Antibody Fv variants against a CSD domain-containing protein

The target was a CSD domain-containing protein: MSSSLQTGTVKWFNEAKGFGFITPDDGSKDVFVNFNSIQGNRFQSLTEGEKVEFEVVDGPKGPQAQNVVHSAEVAKL

The starting Fv, numbered sequentially along each chain, was: VH: QVQLQESGPGLVKPSQTLSLTCSFSGFSLTNDRSSVGWIRQPSGKGLEWLAHIYGRDVTFYNPSLKSRLTISKDTSKNQVSLKITSVTAADTAVYFCAHEDALTRALDYWGQGTLVTVSS VL: DIQMTQSTSSLSASVGDRVTITCRASQSVRNRLNWYQQKPGKAVKLLIYYASKLQSGVPSRFSGSGSGTDYTLTISSLQQEDFATYFCQQDLSSLLTFGQGTKLEIK

Predicted structure:
Amino acid sequence: MSSSLQTGTVKWFNEAKGFGFITPDDGSKDVFVNFNSIQGNRFQSLTEGEKVEFEVVDGPKGPQAQNVVHSAEVAKL
Amino acid sequence: QVQLQESGPGLVKPSQTLSLTCSFSGFSLTNDRSSVGWIRQPSGKGLEWLAHIYGRDVTFYNPSLKSRLTISKDTSKNQVSLKITSVTAADTAVYFCAHEDALTRALDYWGQGTLVTVSS
Amino acid sequence: DIQMTQSTSSLSASVGDRVTITCRASQSVRNRLNWYQQKPGKAVKLLIYYASKLQSGVPSRFSGSGSGTDYTLTISSLQQEDFATYFCQQDLSSLLTFGQGTKLEIK
Repeated sequence: MSSSLQTGTVKWFNEAKGFGFITPDDGSKDVFVNFNSIQGNRFQSLTEGEKVEFEVVDGPKGPQAQNVVHSAEVAKL
Repeated sequence: QVQLQESGPGLVKPSQTLSLTCSFSGFSLTNDRSSVGWIRQPSGKGLEWLAHIYGRDVTFYNPSLKSRLTISKDTSKNQVSLKITSVTAADTAVYFCAHEDALTRALDYWGQGTLVTVSS
Repeated sequence: DIQMTQSTSSLSASVGDRVTITCRASQSVRNRLNWYQQKPGKAVKLLIYYASKLQSGVPSRFSGSGSGTDYTLTISSLQQEDFATYFCQQDLSSLLTFGQGTKLEIK
């Protein structure tokens, strides 16, 4: 199974613990994201409602995001 | 409204340490929603990123200059400082500080810049 | 390191012209590409972020496009105040890098 670039919206991200979840735009299950999967790591965090691009890979506890890039857009709530 | 202003010595002799201060208003460096970076531009040349500092005290440096750079902040004074050790003529440039927003990741507000000349 | 190249160092145009400035990255920057305007003696101004998003307060005659390694800044109808140097910059990596700049001269 190939990892391909997907889009989604940050569901939540806990800055203190350095992890959260992304809701994919394609309707698949929420995907775990760790701070060290964020490209450019200067901010090492995500904001709820933020649009992102990412890849999904198999992780020890299920699918997780990698190569996460901010798209500089916030979903309207 | 976000504003930044650089201050520096104007003239520094070779081998000395260059110290720069960025004073800012309109945001705080108490969390990771904002950062301050330093960028320089030698006369007639392009822009070179130097360093960034974040509210949780994480710092990033241009690898080619890292051994000579120290960035620090004083959140009570809304200031960021940059030190460059062992300066040479190659460090002559206009120095800018700029705000980076966590959402856009762009340098959305810059200071006017301050010229630093390294000369005997 | 991601190198940014602006192959045109200067260009001349007349008020009212459509102007296109190009920027190439040494590898894909996944739209993490910003455009800045620099005028002598003034603070650098952000124009475009994330390849195509217009910064607040920037006139709508400015637009950005592109993907992967190739990006463009377009000024749809050049104004006298648009005389400046324009820089692209990537923020995908933790090492921020800028293009060398394109100086726009108005005839």

All structures and binding outcomes here were predicted by computation, and none was measured.

The first design put leucine in place of heavy Arg105, in CDR-H3, and ranked higher than the start. The starting Fv could not be placed reliably on the target, whereas the leucine lay against target Phe43 and His70. A nonpolar side chain probably suited these rings better than a long, charged one. This became the best design so far.

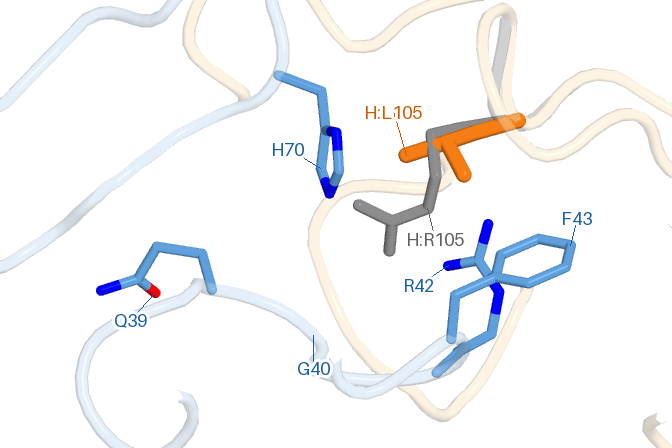
Leucine (orange) in place of heavy Arg105 (gray), with target residues including Arg42, Phe43 and His70 in blue. Throughout, dashed lines are the polar contacts of just the one model drawn; a bond that most other predictions lack is treated as absent in the text.

Isoleucine in place of heavy Arg56, in CDR-H2, was predicted to impair binding severely. The arginine had formed a hydrogen bond to the backbone of target Phe43, which an isoleucine side chain cannot do. That loss may explain why no dependable binding mode emerged, and the arginine was kept.

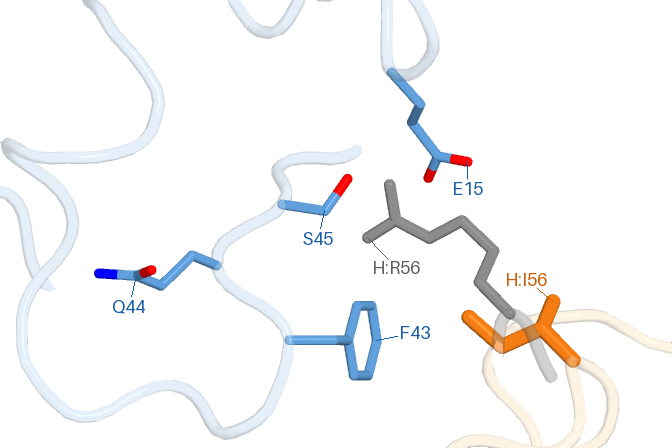
Isoleucine in place of heavy Arg56, with target Glu15, Phe43 and Gln44.

A design with aspartate in place of heavy Glu100 and phenylalanine in place of heavy Asp101, both in CDR-H3, ranked far lower than the best design so far. Glu100 had made a salt bridge with target Arg42 and rested on target Phe43, which Asp101 only grazed. The variant's position on the target was uncertain. The shorter acid may have fallen short of the arginine, or the new ring may have crowded the loop.

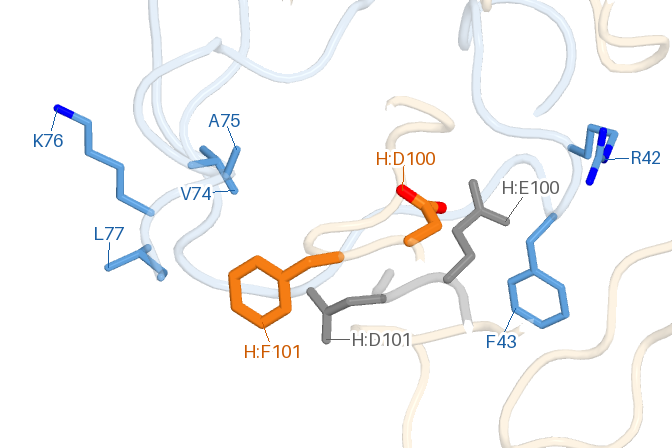
Aspartate in place of heavy Glu100 and phenylalanine in place of heavy Asp101, with target Arg42, Phe43 and Val74.

With phenylalanine in place of light Tyr49, in the framework, and proline in place of light Ser93, in CDR-L3, predicted affinity was much lower. The tyrosine had touched target Ala72, and the serine's backbone had hydrogen-bonded to target Arg42. No convincing complex was obtained. Proline restricts the backbone and may have distorted the loop, although the missing tyrosine hydroxyl could also have mattered.

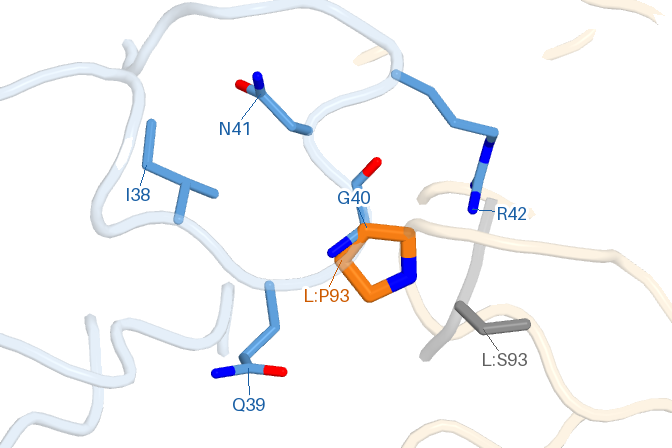
Proline in place of light Ser93, laid onto the earlier design's pose, with target Gly40, Asn41 and Arg42.

Glycine in place of heavy Ser35, in CDR-H1, together with aspartate in place of light Ser94, in CDR-L3, was predicted to improve binding. Heavy Ser35 had sat against target Phe43, which the glycine hardly reached. The aspartate kept light Ser94's faint contact with target Gly40 and Arg42 and also brushed target Asn41. These small differences did not explain the gain or show which change supplied it. Both were carried forward with heavy Leu105.

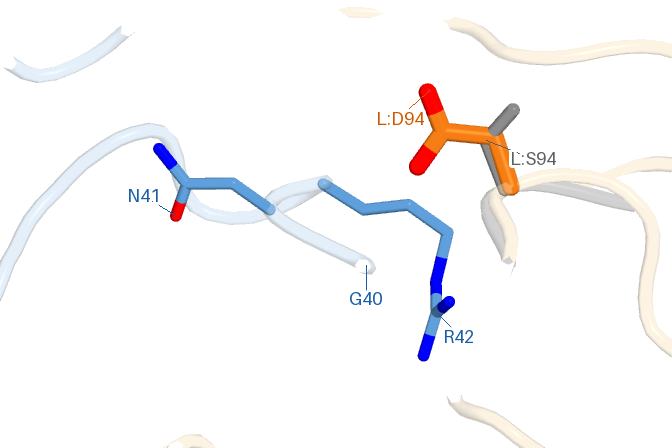
Aspartate in place of light Ser94, with target Gly40, Asn41 and Arg42.

Threonine in place of light Asp91, in CDR-L3, ranked far lower. The aspartate had skimmed target Gly40 and Arg42, while the threonine skimmed only Gly40, and the Fv shifted. Heavy Glu100 and Ala102 came off target Phe43, and heavy Asp32 moved away from the like charge of target Glu15. Heavy Val58, Asp101 and Leu103 newly met target Phe43, Leu77 and His70, respectively. Despite its marginal contacts, the acid near target Arg42 may have helped to orient the Fv.

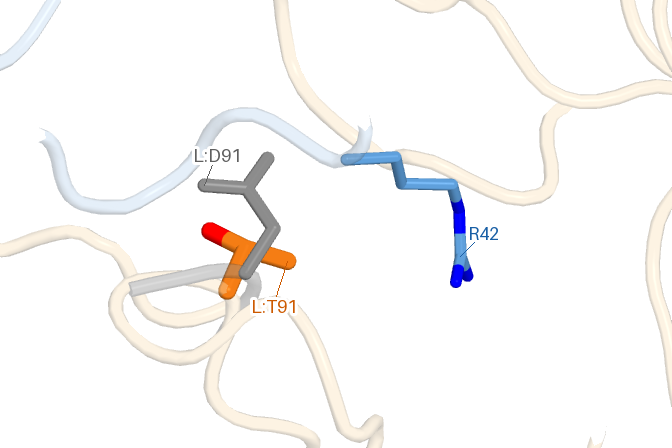
Threonine in place of light Asp91, with target Arg42.

The next design combined serine in place of heavy Glu100 with glycine in place of light Arg30, in CDR-L1, and its predicted affinity was far lower. Glu100 had paired with target Arg42 and touched target Phe43. Arg30 had formed a salt bridge with target Glu53, hydrogen-bonded to the backbone of target Asn67, and lain along that residue and target Val69. Removing complementary charges from both chains plausibly explained why the Fv found no settled position, though neither change was tested alone.

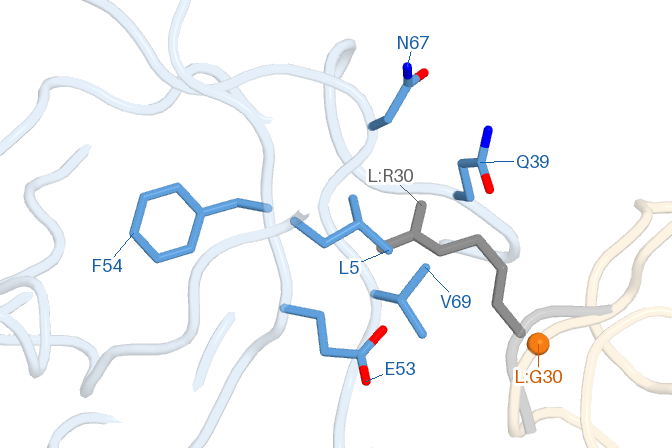
Glycine in place of light Arg30, laid onto the earlier design's pose, with target Glu53, Asn67 and Val69.

Arginine in place of heavy Leu103, in CDR-H3, ranked lower than the best design so far. The leucine had nestled among target Glu50, Ala72 and Val74. The arginine kept only Val74 and formed no salt bridge with Glu50. Elsewhere, heavy Ala102 left target Phe43, light Lys53 left target Ala72, and light Ser93 lost its backbone hydrogen bond to target Arg42. The site appeared to prefer a compact nonpolar group despite the nearby acid.

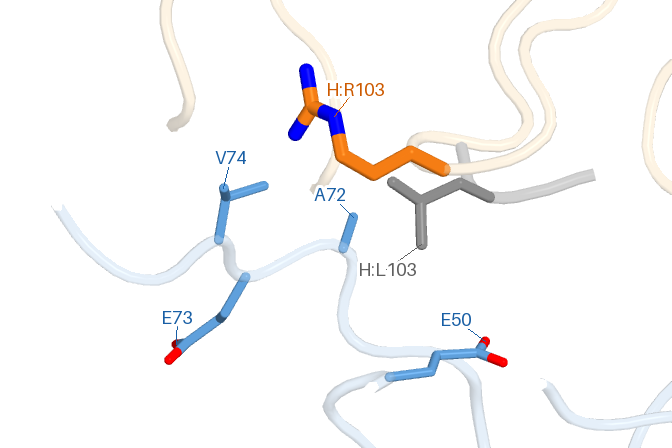
Arginine in place of heavy Leu103, with target Glu50, Ala72 and Val74.

Arginine in place of heavy Tyr54, in CDR-H2, and lysine in place of heavy Leu105 were together predicted to impair binding greatly. The tyrosine had hydrogen-bonded to target Arg42 and lain against it and target Phe43. The new arginine bonded to the backbone of Arg42, but lost Phe43 and brought like charges close. The lysine kept the leucine's contact with target Phe43 but not His70. Among other rearrangements, light Leu92 lost its backbone hydrogen bond with target Gly40. Added positive charge around target Arg42, from either change or both, was a likely cause.

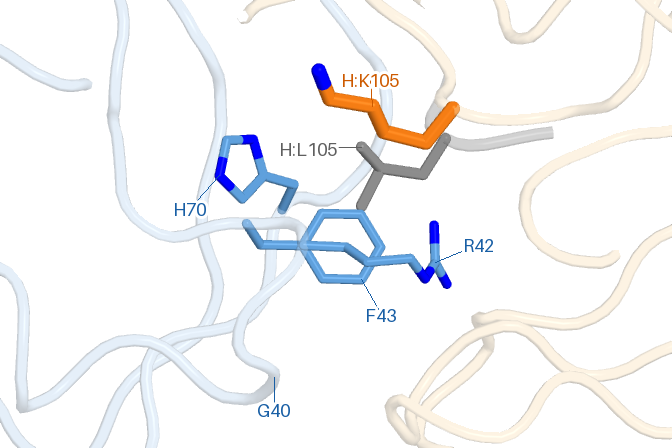
Lysine in place of heavy Leu105, with target Arg42, Phe43 and His70.

Aspartate in place of light Leu92, in CDR-L3, gave a much lower predicted affinity. The leucine had leaned on target Gln39 while its backbone bonded to that of target Gly40. With aspartate there was no reliable model of the complex, suggesting that the nonpolar side chain had helped to hold the backbones together.

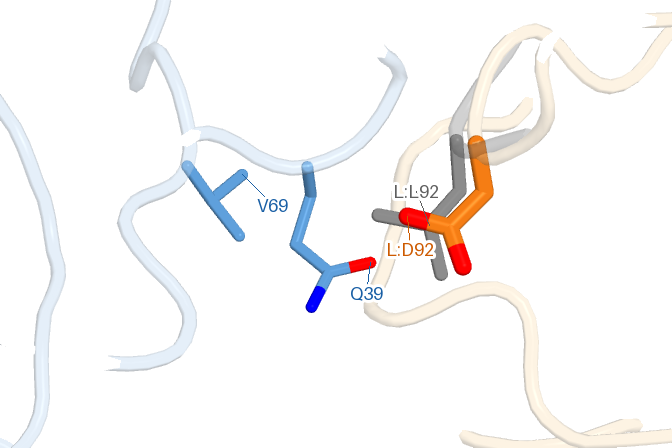
Aspartate in place of light Leu92, with target Gln39 and Val69.

When phenylalanine was put in place of heavy Ser34, in CDR-H1, the design ranked far lower. Like the serine, the ring made only glancing contact with target Phe43, and heavy Leu103 lost touch with target Ala72. The contacts did not account for so large a drop, though the added bulk may have disturbed neighboring loops.

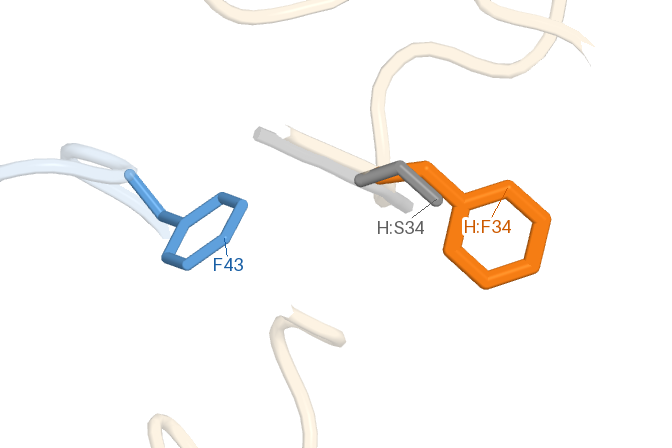
Phenylalanine in place of heavy Ser34, with target Phe43.

Tyrosine in place of light Arg30 was predicted to impair binding sharply. A neutral ring could not reproduce the arginine's salt bridge with target Glu53 and might not have reached the backbone of target Asn67. The Fv's placement became uncertain after this single change, which pointed to a need for the arginine's charge and reach.

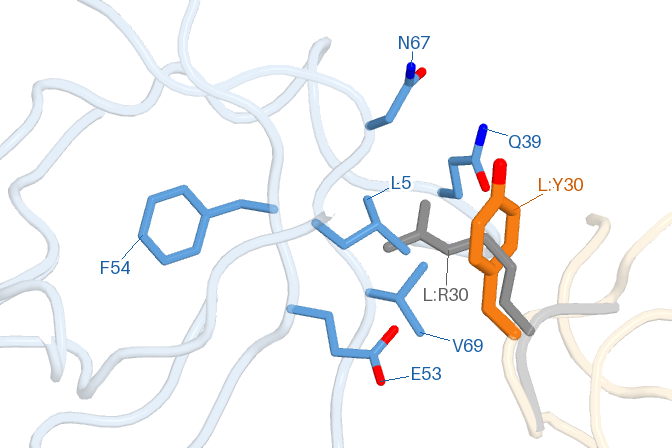
Tyrosine in place of light Arg30, laid onto the earlier design's pose, with target Glu53, Asn67 and Val69.

Lysine in place of light Ser93 left predicted affinity essentially unchanged. The serine's backbone hydrogen bond to target Arg42 gave way to a hydrogen bond from the lysine to target Gln39, and light Asp94 gained one to the backbone of target Asn41. The gains and the loss seemed to cancel, and the serine stayed.

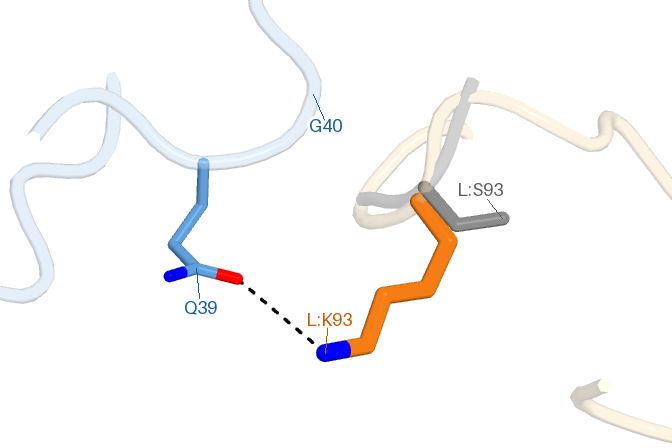
Lysine in place of light Ser93, with target Gln39 and Gly40.

A design pairing arginine in place of heavy Leu103 with glycine in place of light Arg30 ranked far lower. It gave up the leucine that had fitted against target Glu50, Ala72 and Val74 and the arginine that had paired with target Glu53, and it had no well-defined binding mode. The heavy change alone had cost less, so the glycine probably added to the damage.

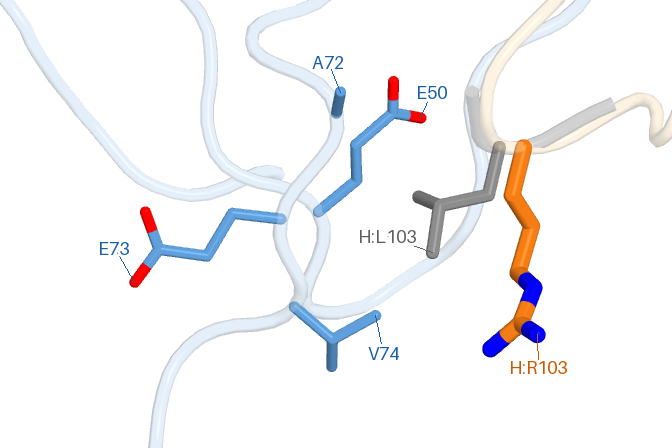
Arginine in place of heavy Leu103, laid onto the earlier design's pose, with target Glu50, Ala72 and Val74.

With tryptophan in place of light Tyr50, in CDR-L2, predicted affinity was far lower. The tyrosine had hydrogen-bonded to target Ser71 and covered both it and target Ala72. Tryptophan is bulkier and lacks the hydroxyl, and either difference could explain why the complex was no longer modelled with confidence.

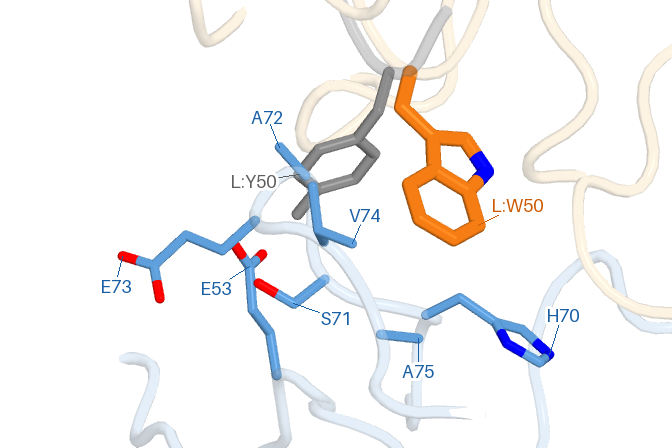
Tryptophan in place of light Tyr50, with target Glu53, Ser71 and Ala72.

Threonine in place of heavy Tyr54 was predicted to improve binding greatly. It kept the tyrosine's contact with target Phe43 but gave up those with target Arg42. Heavy His52 now lay against that arginine and hydrogen-bonded to its backbone, and heavy Val58 reached target Gln44. The smaller side chain may have let CDR-H2 settle closer, outweighing the loss of heavy Leu103's contact with target Ala72 and light Ser93's bond to target Arg42. The change was kept.

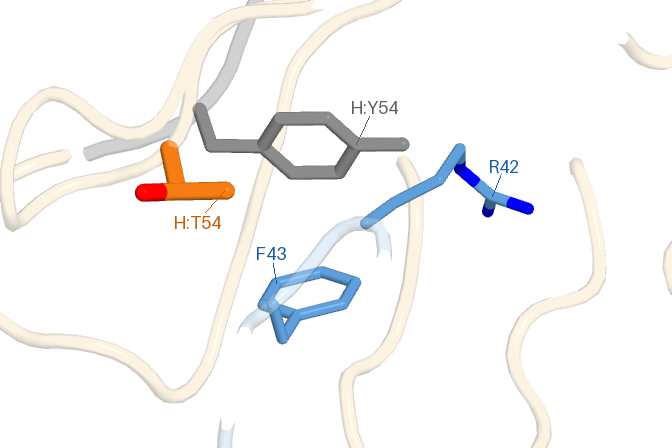
Threonine in place of heavy Tyr54, with target Arg42 and Phe43.

That design was the best overall and ranked far higher than the start. It carried heavy Gly35, Thr54 and Leu105 and light Asp94: VH: QVQLQESGPGLVKPSQTLSLTCSFSGFSLTNDRSGVGWIRQPSGKGLEWLAHITGRDVTFYNPSLKSRLTISKDTSKNQVSLKITSVTAADTAVYFCAHEDALTLALDYWGQGTLVTVSS VL: DIQMTQSTSSLSASVGDRVTITCRASQSVRNRLNWYQQKPGKAVKLLIYYASKLQSGVPSRFSGSGSGTDYTLTISSLQQEDFATYFCQQDLSDLLTFGQGTKLEIK

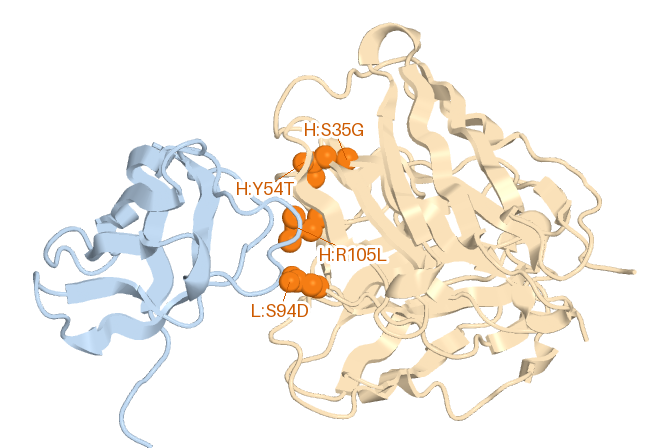
The whole final complex, with the target pale blue, the Fv pale orange and the side chains that differ from the start as orange spheres.

Taken together, the predictions favored a binder that surrounded target Arg42 and Phe43. In the best design, the arginine met heavy Glu100, His52 and Phe60 and light Leu96, while the phenylalanine met heavy Thr54, Glu100, Ala102 and Leu105. The preferred side chains were leucine at heavy 105, threonine over tyrosine at heavy 54, aspartate at light 91 and probably glutamate at heavy 100, which was only changed alongside other positions. Arginine was also favored at heavy 56, where it ended up against target Glu15.

Beyond that patch, the predictions favored arginine at light 30 to pair with target Glu53, tyrosine at light 50 beside target Ser71, leucine at light 92 against target Gln39, and leucine at heavy 103 against target Val74. Light 93 tolerated lysine. They disfavored charged replacements for those leucines, larger aromatic groups at heavy 34 or light 50 and, less certainly, proline at light 93 and added positive charge on the heavy chain near target Arg42.